A valine near the C terminus of the growth inhibitor PemK, from an unclassified Limnohabitans, stood at the center of a hydrophobic patch, with the edge of a β-sheet and a cluster of aspartates nearby. This site was the target of a 68-residue minibinder. All structures and outcomes here were computational predictions, and none was measured.

Target sequence: MTSKPSFSVGDVVMIVFPYTDLSSNKLRPAVLITHPDRDGDFIAAAVTSKSGHEGSLPLSNTDMVAGNLKKDSYIRADKLFTFHASIVKRNIGQVKPGIVRNTLNVLCPVLGCC

Starting binder: MKEKIYFLRLRAGNREVEIFFHRKKKLIRMLSIIKKLRKSKGLPIIPPSGVQGPKSENEIIAKFFENQ

Here is the predicted structure of the unmutated complex.
């Protein structure tokens, strides 16, 4: 019997962020930058359709290896969230590995890991 | 109107990173990891510019950085 992973690094998931937006429980996209830890928790970067945030990386359908975005988007490499896998409502695709690497390259100088 | 989130805000030059945590233990673990990473590279240990959580947990986080 083999288990298959539910989620992988680079998956684009839709989640509800009730703790960051009191006016809405709408689904929001995020890109997973870790595998689930032993508690079933992830770290992910927010995805937005709004441009102009410093530390954002463009994300379009040419960056996807699976699935599609509804519109051109941005990964907020400067805005991360932890959450439990149970709040993921949908997996809508996966970004190319280079997209995750680029996200980490923005983060690492601030965190001290590169 | 209850916001029980924890966060960490770090700055390096003109760049800022915010990390939001749904669990206190994840914040504590991240702080420990960042401290070790910066120490291993000989960088100064830079406390976060903002930390938020429940009152008692917020005090624990603040004390963690005051004893550096």
């Amino acid at each position: 019997m083999t288990s298959k992973p539910s989620f992988s690094v680079g998956d684009v998931v839709m989640i509800v962020f009730p703790y960051t937006d009191l006016s809405s429980n709408k689904l929001r996209p995020a890109v997973l930058i870790t595998h689930p830890d032993r508690d079933g928790d992830f770290i992910a970067a927010a995805v937005t359709s709004k441009s102009g945030h410093e530390g954002s990386l463009p994300l379009s359908n040419t960056d996807m290896v699976a699935g599609n975005l509804k519109k051109d988007s941005y990964i907020r490499a400067d805005k991360l969230f932890t959450f439990h896998a149970s709040i993921v409502k949908r997996n809508i695709g996966q970004v190319k590995p280079g997209i995750v690497r680029n996200t980490l390259n923005v983060l690492c100088p601030v965190l001290g890991c590169c | 109107m209850k916001e029980k989130i924890y966060f960490l805000r770090l700055r390096a030059g003109n760049r800022e990173v915010e990390i939001f945590f749904h669990r206190k233990k994840k914040l504590i673990r991240m702080l420990s990891i960042i401290k070790k990473l910066r120490k291993s590279k000989g960088l100064p240990i830079i406390p976060p510019s903002g930390v938020q959580g429940p009152k008692s947990e917020n005090e624990i986080i603040a004390k963690f950085f005051e004893n550096q």

The binder's second strand paired with the target through backbone hydrogen bonds to Asp78, Leu80 and Thr82. Binder Ala12, Arg15 and Val17 gathered around that valine, target Val110, while the binder's first helix ran from target Asp37, Asp39 and Asp41 to the C-terminal tail. Each variant was compared with the template, meaning the best design so far.

## Variant 1: positions 23, 44 and 57

The binder's substitutions were arginine 23 to lysine, proline 44 to asparagine and glutamate 57 to aspartate. Arg23, in a loop, formed a salt bridge with target Asp41; the other two had no stable contacts. The calculation showed no preference. Lysine kept the bridge, suggesting that either positive side chain could serve.

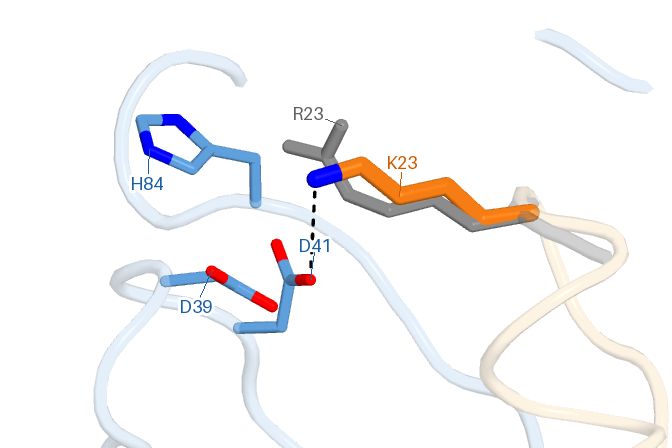
Arginine 23 to lysine near target Asp39, Asp41 and His84, with the old side chain gray, the new one orange and target residues blue. These views use one predicted model apiece and draw its polar contacts as dashes; only those that persist from model to model count as bonds in the text.

## Variant 2: positions 4, 18 and 21

Next came lysine 4 to phenylalanine, glutamate 18 to leucine and phenylalanine 21 to tyrosine. Lys4 grazed target Tyr19, Glu18 paired through its backbone with target Asp78 and Leu80, and Phe21 rested on target Thr82. This variant was strongly disfavored by the calculation. It could not be placed reliably on the target, leaving no contacts to show which substitution was responsible.

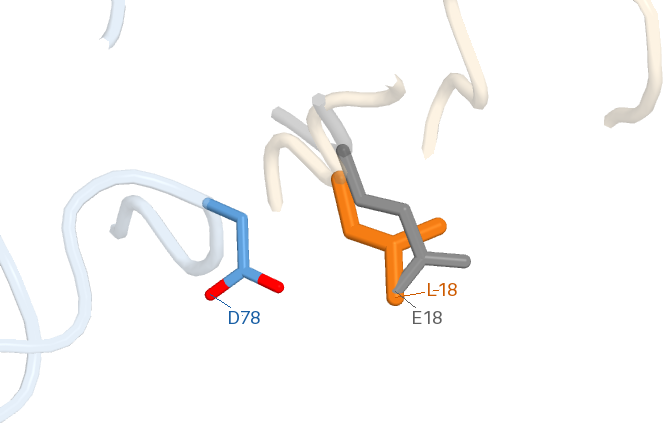
Glutamate 18 to leucine beside target Asp78.

## Variant 3: positions 3, 14 and 15

Glutamate 3 to leucine, asparagine 14 to serine and arginine 15 to lysine came together. Glu3 and Asn14 brushed target Tyr19 and Glu54, respectively, and Arg15 lay against target Val110. In silico, the variant matched the template. The binder shifted: Leu3 settled on target Tyr19 and binder Phe64 and Phe65 reached the target, but Ser14 lost contact and Lys15 only skimmed Val110. Gains and losses may have canceled.

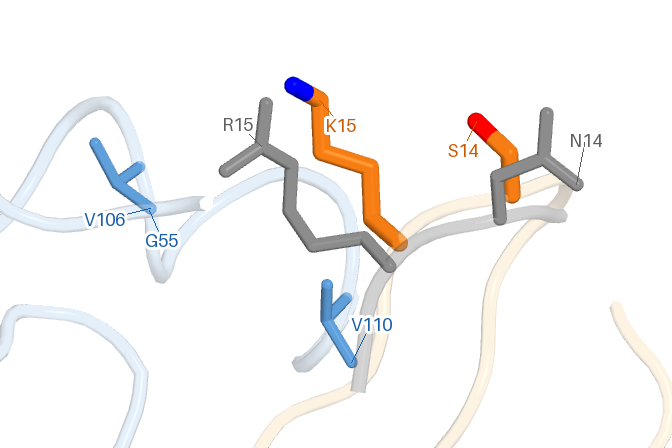
Arginine 15 to lysine and asparagine 14 to serine, with target Gly55, Val106 and Val110.

## Variant 4: position 38

Arginine 38 to tyrosine changed a first-helix residue that hydrogen-bonded to the backbone of target Val110. The calculation favored neither version. Tyrosine kept the bond and added packing against target Leu111 and Gly112, evidently too little to matter alone.

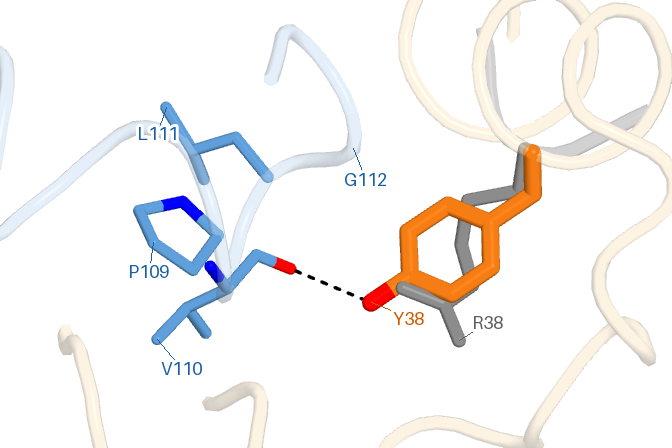
Arginine 38 to tyrosine beside target Pro109, Val110, Leu111 and Gly112.

## Variant 5: positions 4, 21 and 37

This variant combined lysine 4 to tyrosine, phenylalanine 21 to leucine and leucine 37 to phenylalanine. The original residues touched target Tyr19 (lightly), Thr82 and Cys113, respectively. Performance in silico was essentially unchanged. Tyr4 made no lasting contact, Leu21 still covered Thr82, and Phe37 reached target Gly112 as well as Cys113. Both packing positions seemed to accept another hydrophobic residue.

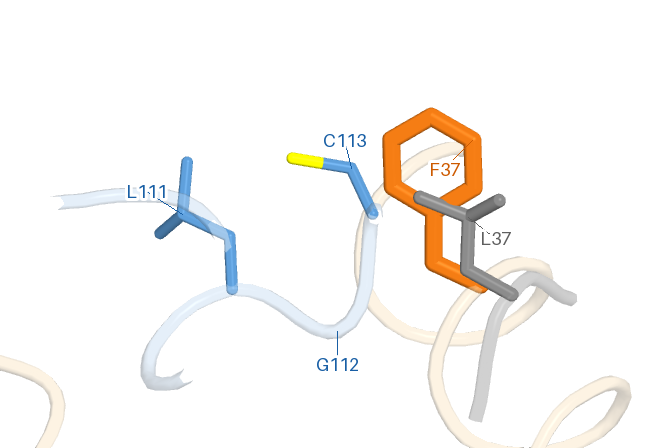
Leucine 37 to phenylalanine against target Leu111, Gly112 and Cys113.

## Variant 6: positions 15, 25 and 38

Arginine 15 to isoleucine was joined by lysine 25 to arginine and arginine 38 to tyrosine. Arg15 leaned on target Val110, Arg38 bonded to that valine's backbone, and Lys25 formed a salt bridge with target Asp39. The variant outperformed the starting design in silico and became the template, carrying all three substitutions forward.

Ile15 packed against target Glu54 and Val110, Arg25 kept the bridge, and Tyr38 made the same contacts as in variant 4. Isoleucine plausibly suited both the strand and the nonpolar valine, since β-branched residues favor extended backbones. However, Tyr38 alone had been neutral and the other two were not isolated, so the credit belonged to the set.

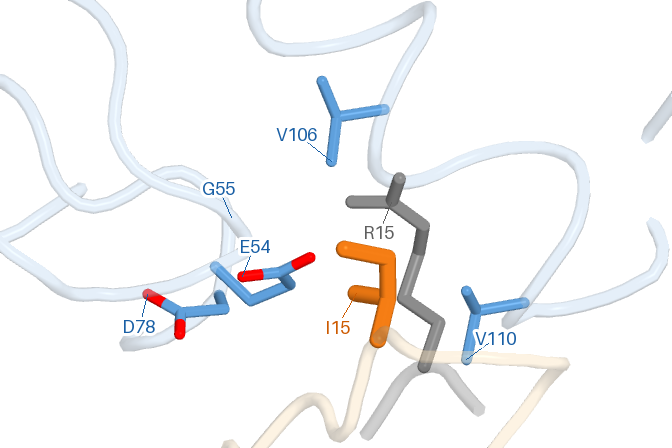
Arginine 15 to isoleucine among target Glu54, Gly55, Asp78, Val106 and Val110.

## Variant 7: position 10

Leucine 10 to valine shortened a first-strand side chain that only just reached target Val110 and Leu111. It came out level with the template in the calculation. Val10 packed against target Val110 and binder Val17 reached target Leu111, but binder Ile15 left target Glu54, which suggested an even trade.

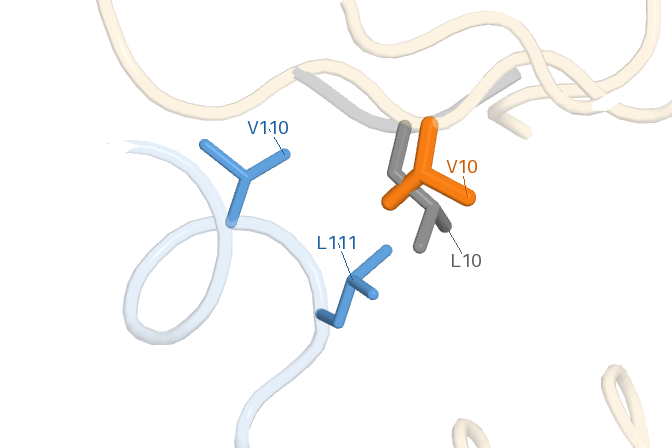
Leucine 10 to valine near target Val110 and Leu111.

## Variant 8: position 44

Proline 44 to asparagine, now alone, altered a loop residue with no stable target contact. The calculation favored it, and Asn44 joined the template.

The asparagine made no lasting contact either. Elsewhere, binder Leu10 packed against target Val110, Ile15 reached target Gly55, and Lys41 hydrogen-bonded to the backbone of target Gly112. Removing proline's constraint may have let the preceding helix settle. The same substitution had been part of neutral variant 1, so any benefit apparently depended on the rest of the sequence.

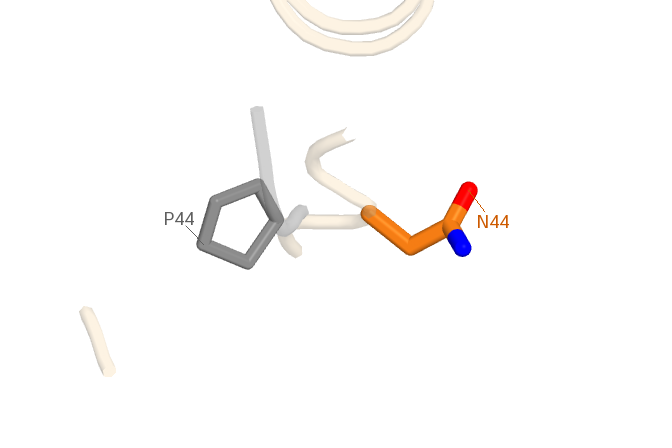
Proline 44 to asparagine, with no target residue close enough to be drawn.

## Variant 9: positions 12, 15 and 56

The substitutions were alanine 12 to lysine, isoleucine 15 to arginine and serine 56 to glycine. Ala12 and Ile15 both touched target Val110, Ile15 also met target Gly55, and Ser56, in the second helix, had no stable contact. The variant underperformed badly in silico. Lys12 bonded to the backbone of target Pro109, but the binder shifted, Arg15 missed Gly55, and binder Leu10 lost target Val110 and Leu111. Two long, charged side chains may have crowded the patch, while glycine could have loosened its helix.

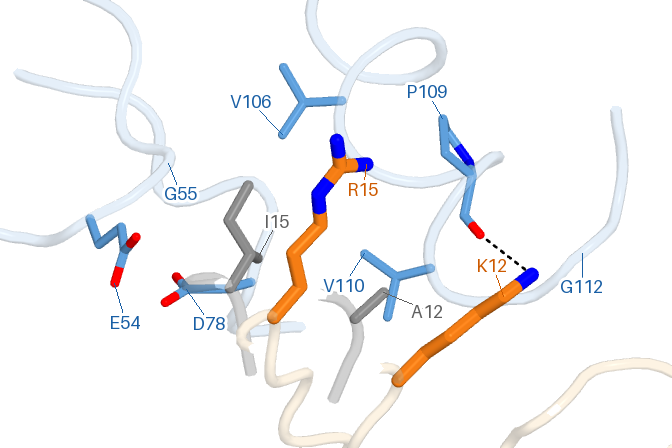
Isoleucine 15 to arginine and alanine 12 to lysine around target Glu54, Gly55, Pro109 and Val110.

## Variant 10: position 12

Alanine 12 to lysine was then tested singly, replacing the methyl group that lay against target Val110. It was disfavored by the calculation, though less than the preceding combination. Lysine kept that contact and again bonded to target Pro109, yet binder Leu10 lost the hydrophobic patch and Ile15 lost target Gly55. A small residue probably let its neighbors approach more closely.

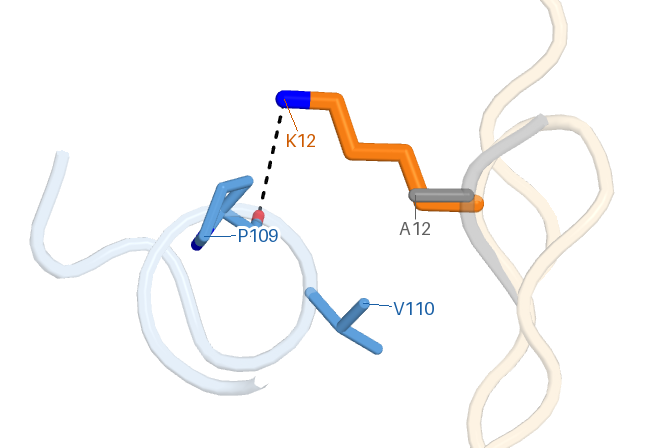
Alanine 12 to lysine beside target Pro109 and Val110.

## Variant 11: position 38

Tyrosine 38 to histidine replaced a ring that, in this template, packed against target Val110, Leu111 and Gly112 and bonded to the Val110 backbone. The calculation disfavored it heavily. Histidine bonded to the backbones of both Val110 and Leu111, but no longer packed against the valine, and binder Leu10 lost the patch too. The extra hydrogen bond seemingly could not make up for a smaller, more polar ring.

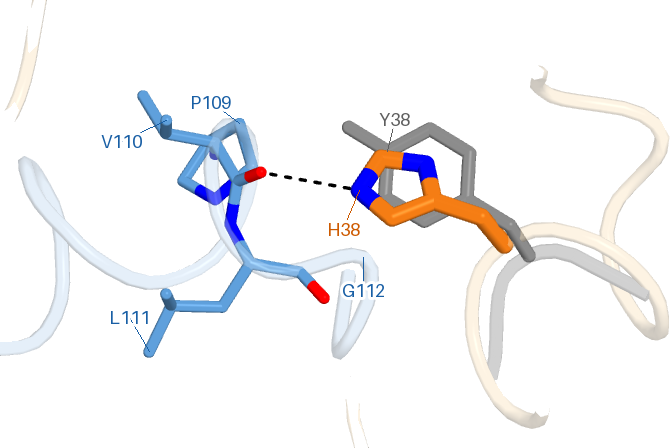
Tyrosine 38 to histidine beside target Pro109, Val110, Leu111 and Gly112.

## Variant 12: position 37

Leucine 37 to arginine introduced a charge where the first helix rested on target Gly112 and Cys113. In silico, it underperformed by a wide margin. Arginine retained those contacts and bonded to the backbone of target Leu111, but binder Leu10 and Tyr38 both stopped packing against that leucine. With phenylalanine tolerated in variant 5, the likely problem was charge on a largely nonpolar surface.

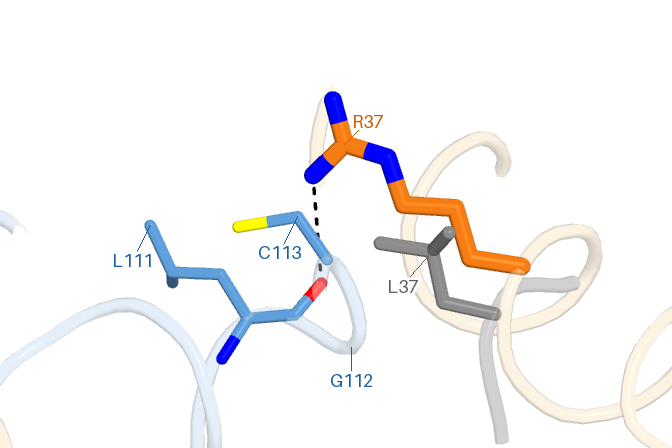
Leucine 37 to arginine against target Leu111, Gly112 and Cys113.

## Variant 13: position 23

Arginine 23 to lysine returned on its own, at a residue that both packed against target Asp41 and formed a salt bridge with it. The calculation was indifferent. Lysine preserved the bridge while binder Lys26 took up the packing, so charge appeared to matter more than shape.

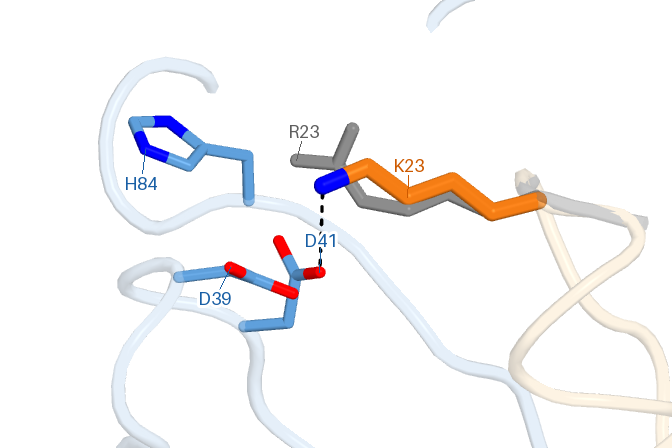
Arginine 23 to lysine near target Asp39, Asp41 and His84.

## Variant 14: positions 12, 20 and 23

Phenylalanine 20 to threonine was combined with alanine 12 to lysine and arginine 23 to lysine. Phe20 lay across target Lys79 and Phe81 and paired through its backbone with target Leu80 and Thr82. Ala12 touched target Val110, and Arg23 bridged to target Asp41. The combination underperformed in silico. The binder shifted, and Thr20 kept the strand pairing but lost Lys79. Lys23 held its bridge, and Lys12 packed against target Pro109 and Val110. Because Lys12 was costly alone, threonine's share was unclear.

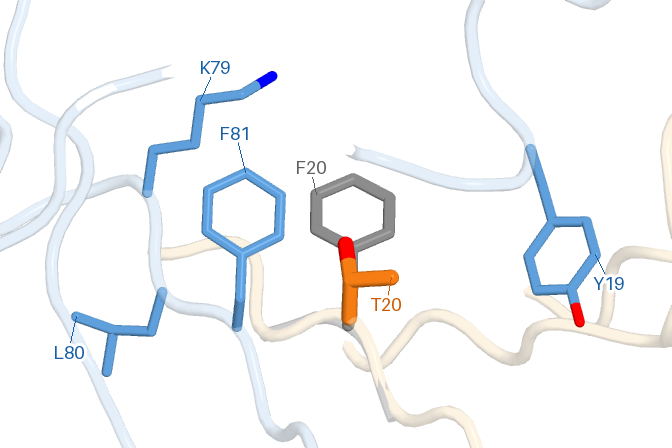
Phenylalanine 20 to threonine near target Tyr19, Lys79, Leu80 and Phe81.

## Variant 15: position 20

By itself, phenylalanine 20 to threonine removed the ring from target Lys79 and Phe81. The calculation disfavored this substitution. Threonine preserved the backbone bonds and touched target Phe17 and Phe81, but Lys79 was lost, the binder shifted, and binder Leu10 left the patch. Strand pairing apparently needed support from a broad side chain.

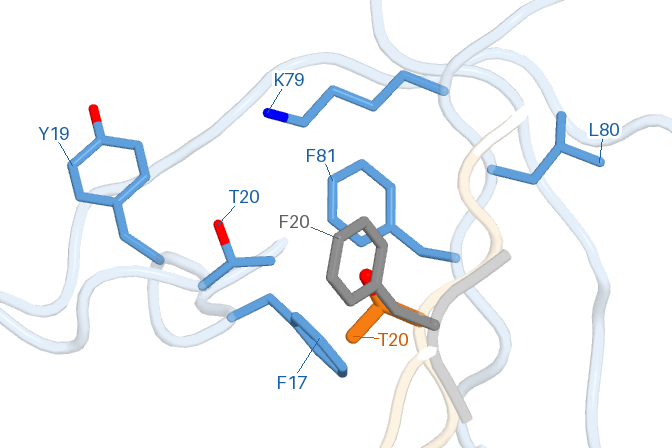
Phenylalanine 20 to threonine with target Phe17, Tyr19, Lys79, Leu80 and Phe81.

## Variant 16: position 38

Tyrosine 38 to leucine exchanged the residue that bonded to target Val110 and covered Val110, Leu111 and Gly112. This variant underperformed the template in silico, although less severely than the histidine version. Leucine still packed against Leu111 and Gly112 but lost both interactions with Val110. Tyrosine, like the original arginine, offered length together with a hydrogen-bond donor; histidine and leucine may both have been too short.

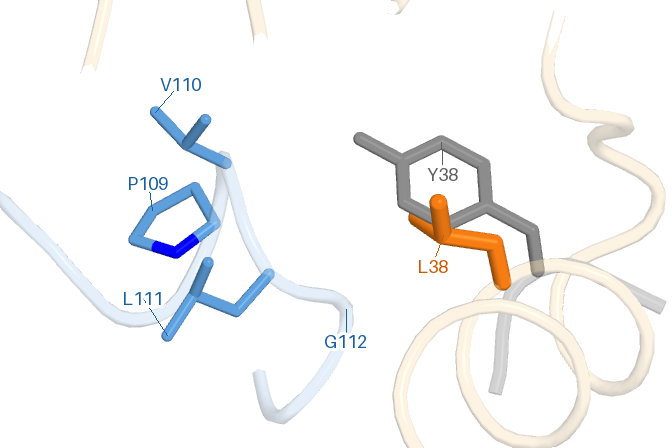
Tyrosine 38 to leucine beside target Pro109, Val110, Leu111 and Gly112.

## Variant 17: position 20

Phenylalanine 20 to asparagine put a small amide in place of the ring over target Lys79 and Phe81. It was disfavored by the calculation. Asparagine kept the pairing and the Phe81 contact and added a hydrogen bond to the backbone of target Leu80. Like threonine, though, it lost Lys79, which again pointed to a need for nonpolar bulk.

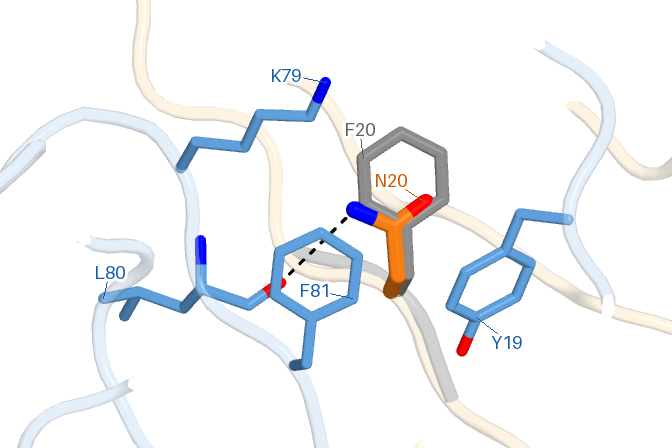
Phenylalanine 20 to asparagine near target Tyr19, Lys79, Leu80 and Phe81.

## Variant 18: positions 15, 20 and 37

Isoleucine 15 to arginine, phenylalanine 20 to threonine and leucine 37 to arginine were made together. The old residues touched target Gly55 and Val110, Lys79 and Phe81, and Gly112 and Cys113, respectively. The calculation strongly disfavored the result. The Gly55 and Lys79 contacts disappeared, and binder Leu10 lost the patch, although Arg37 again bonded to target Leu111. Thr20 and Arg37 had each been costly alone, so Arg15's contribution could not be separated.

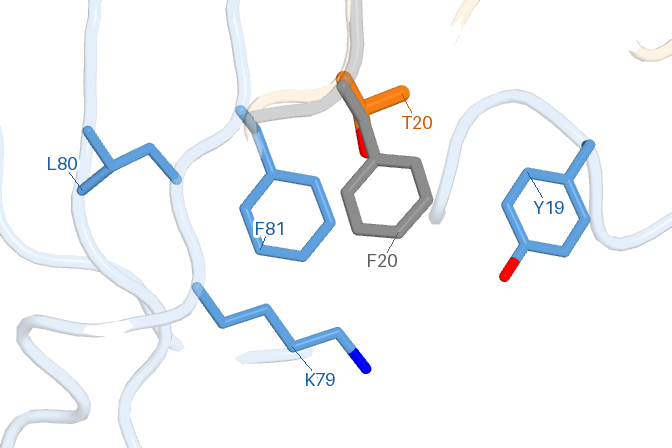
Phenylalanine 20 to threonine beside target Tyr19, Lys79, Leu80 and Phe81.

## What the predictions favored

The best design was variant 8, carrying Ile15, Arg25, Tyr38 and Asn44. It far outperformed the starting design in silico, and its interface was predicted with confidence.

Final binder: MKEKIYFLRLRAGNIEVEIFFHRKRKLIRMLSIIKKLYKSKGLNIIPPSGVQGPKSENEIIAKFFENQ

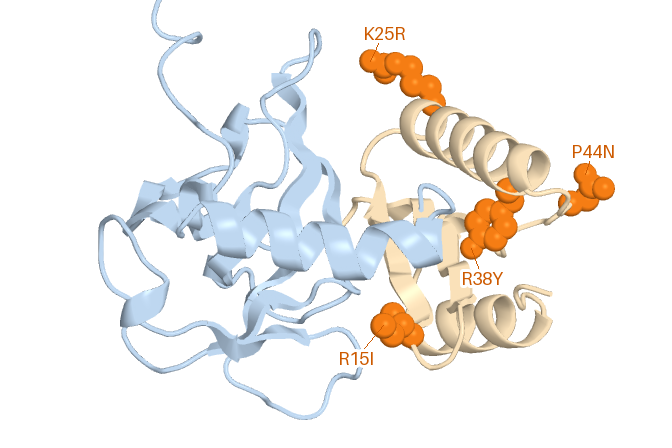
The final complex, with the target pale blue, the binder pale orange and side chains that differ from the start as orange spheres.

The predictions favored a binder strand, positions 18 to 22, paired along target Asp78 to Thr82, with phenylalanine at 20 covering target Lys79 and Phe81. Binder His22, never varied, hydrogen-bonded to target Asp41 and Thr82. Positive residues at 23, 25 and 26 met the target's aspartates, and either lysine or arginine served at 23.

Around target Val110 and Leu111, the favored arrangement was close and nonpolar: leucine or valine at binder position 10, alanine at 12, valine at 17 and probably isoleucine at 15. The target's tail was best met by a hydrophobic residue at 37 and a long hydrogen-bond donor such as tyrosine at 38, with asparagine at 44 apparently helping indirectly.

The substitutions to avoid were long, charged residues at 12 and 37, small polar ones at 20, and shorter ones at 38. Several of these added a hydrogen bond while losing hydrophobic packing, and on this target the predictions favored keeping the packing.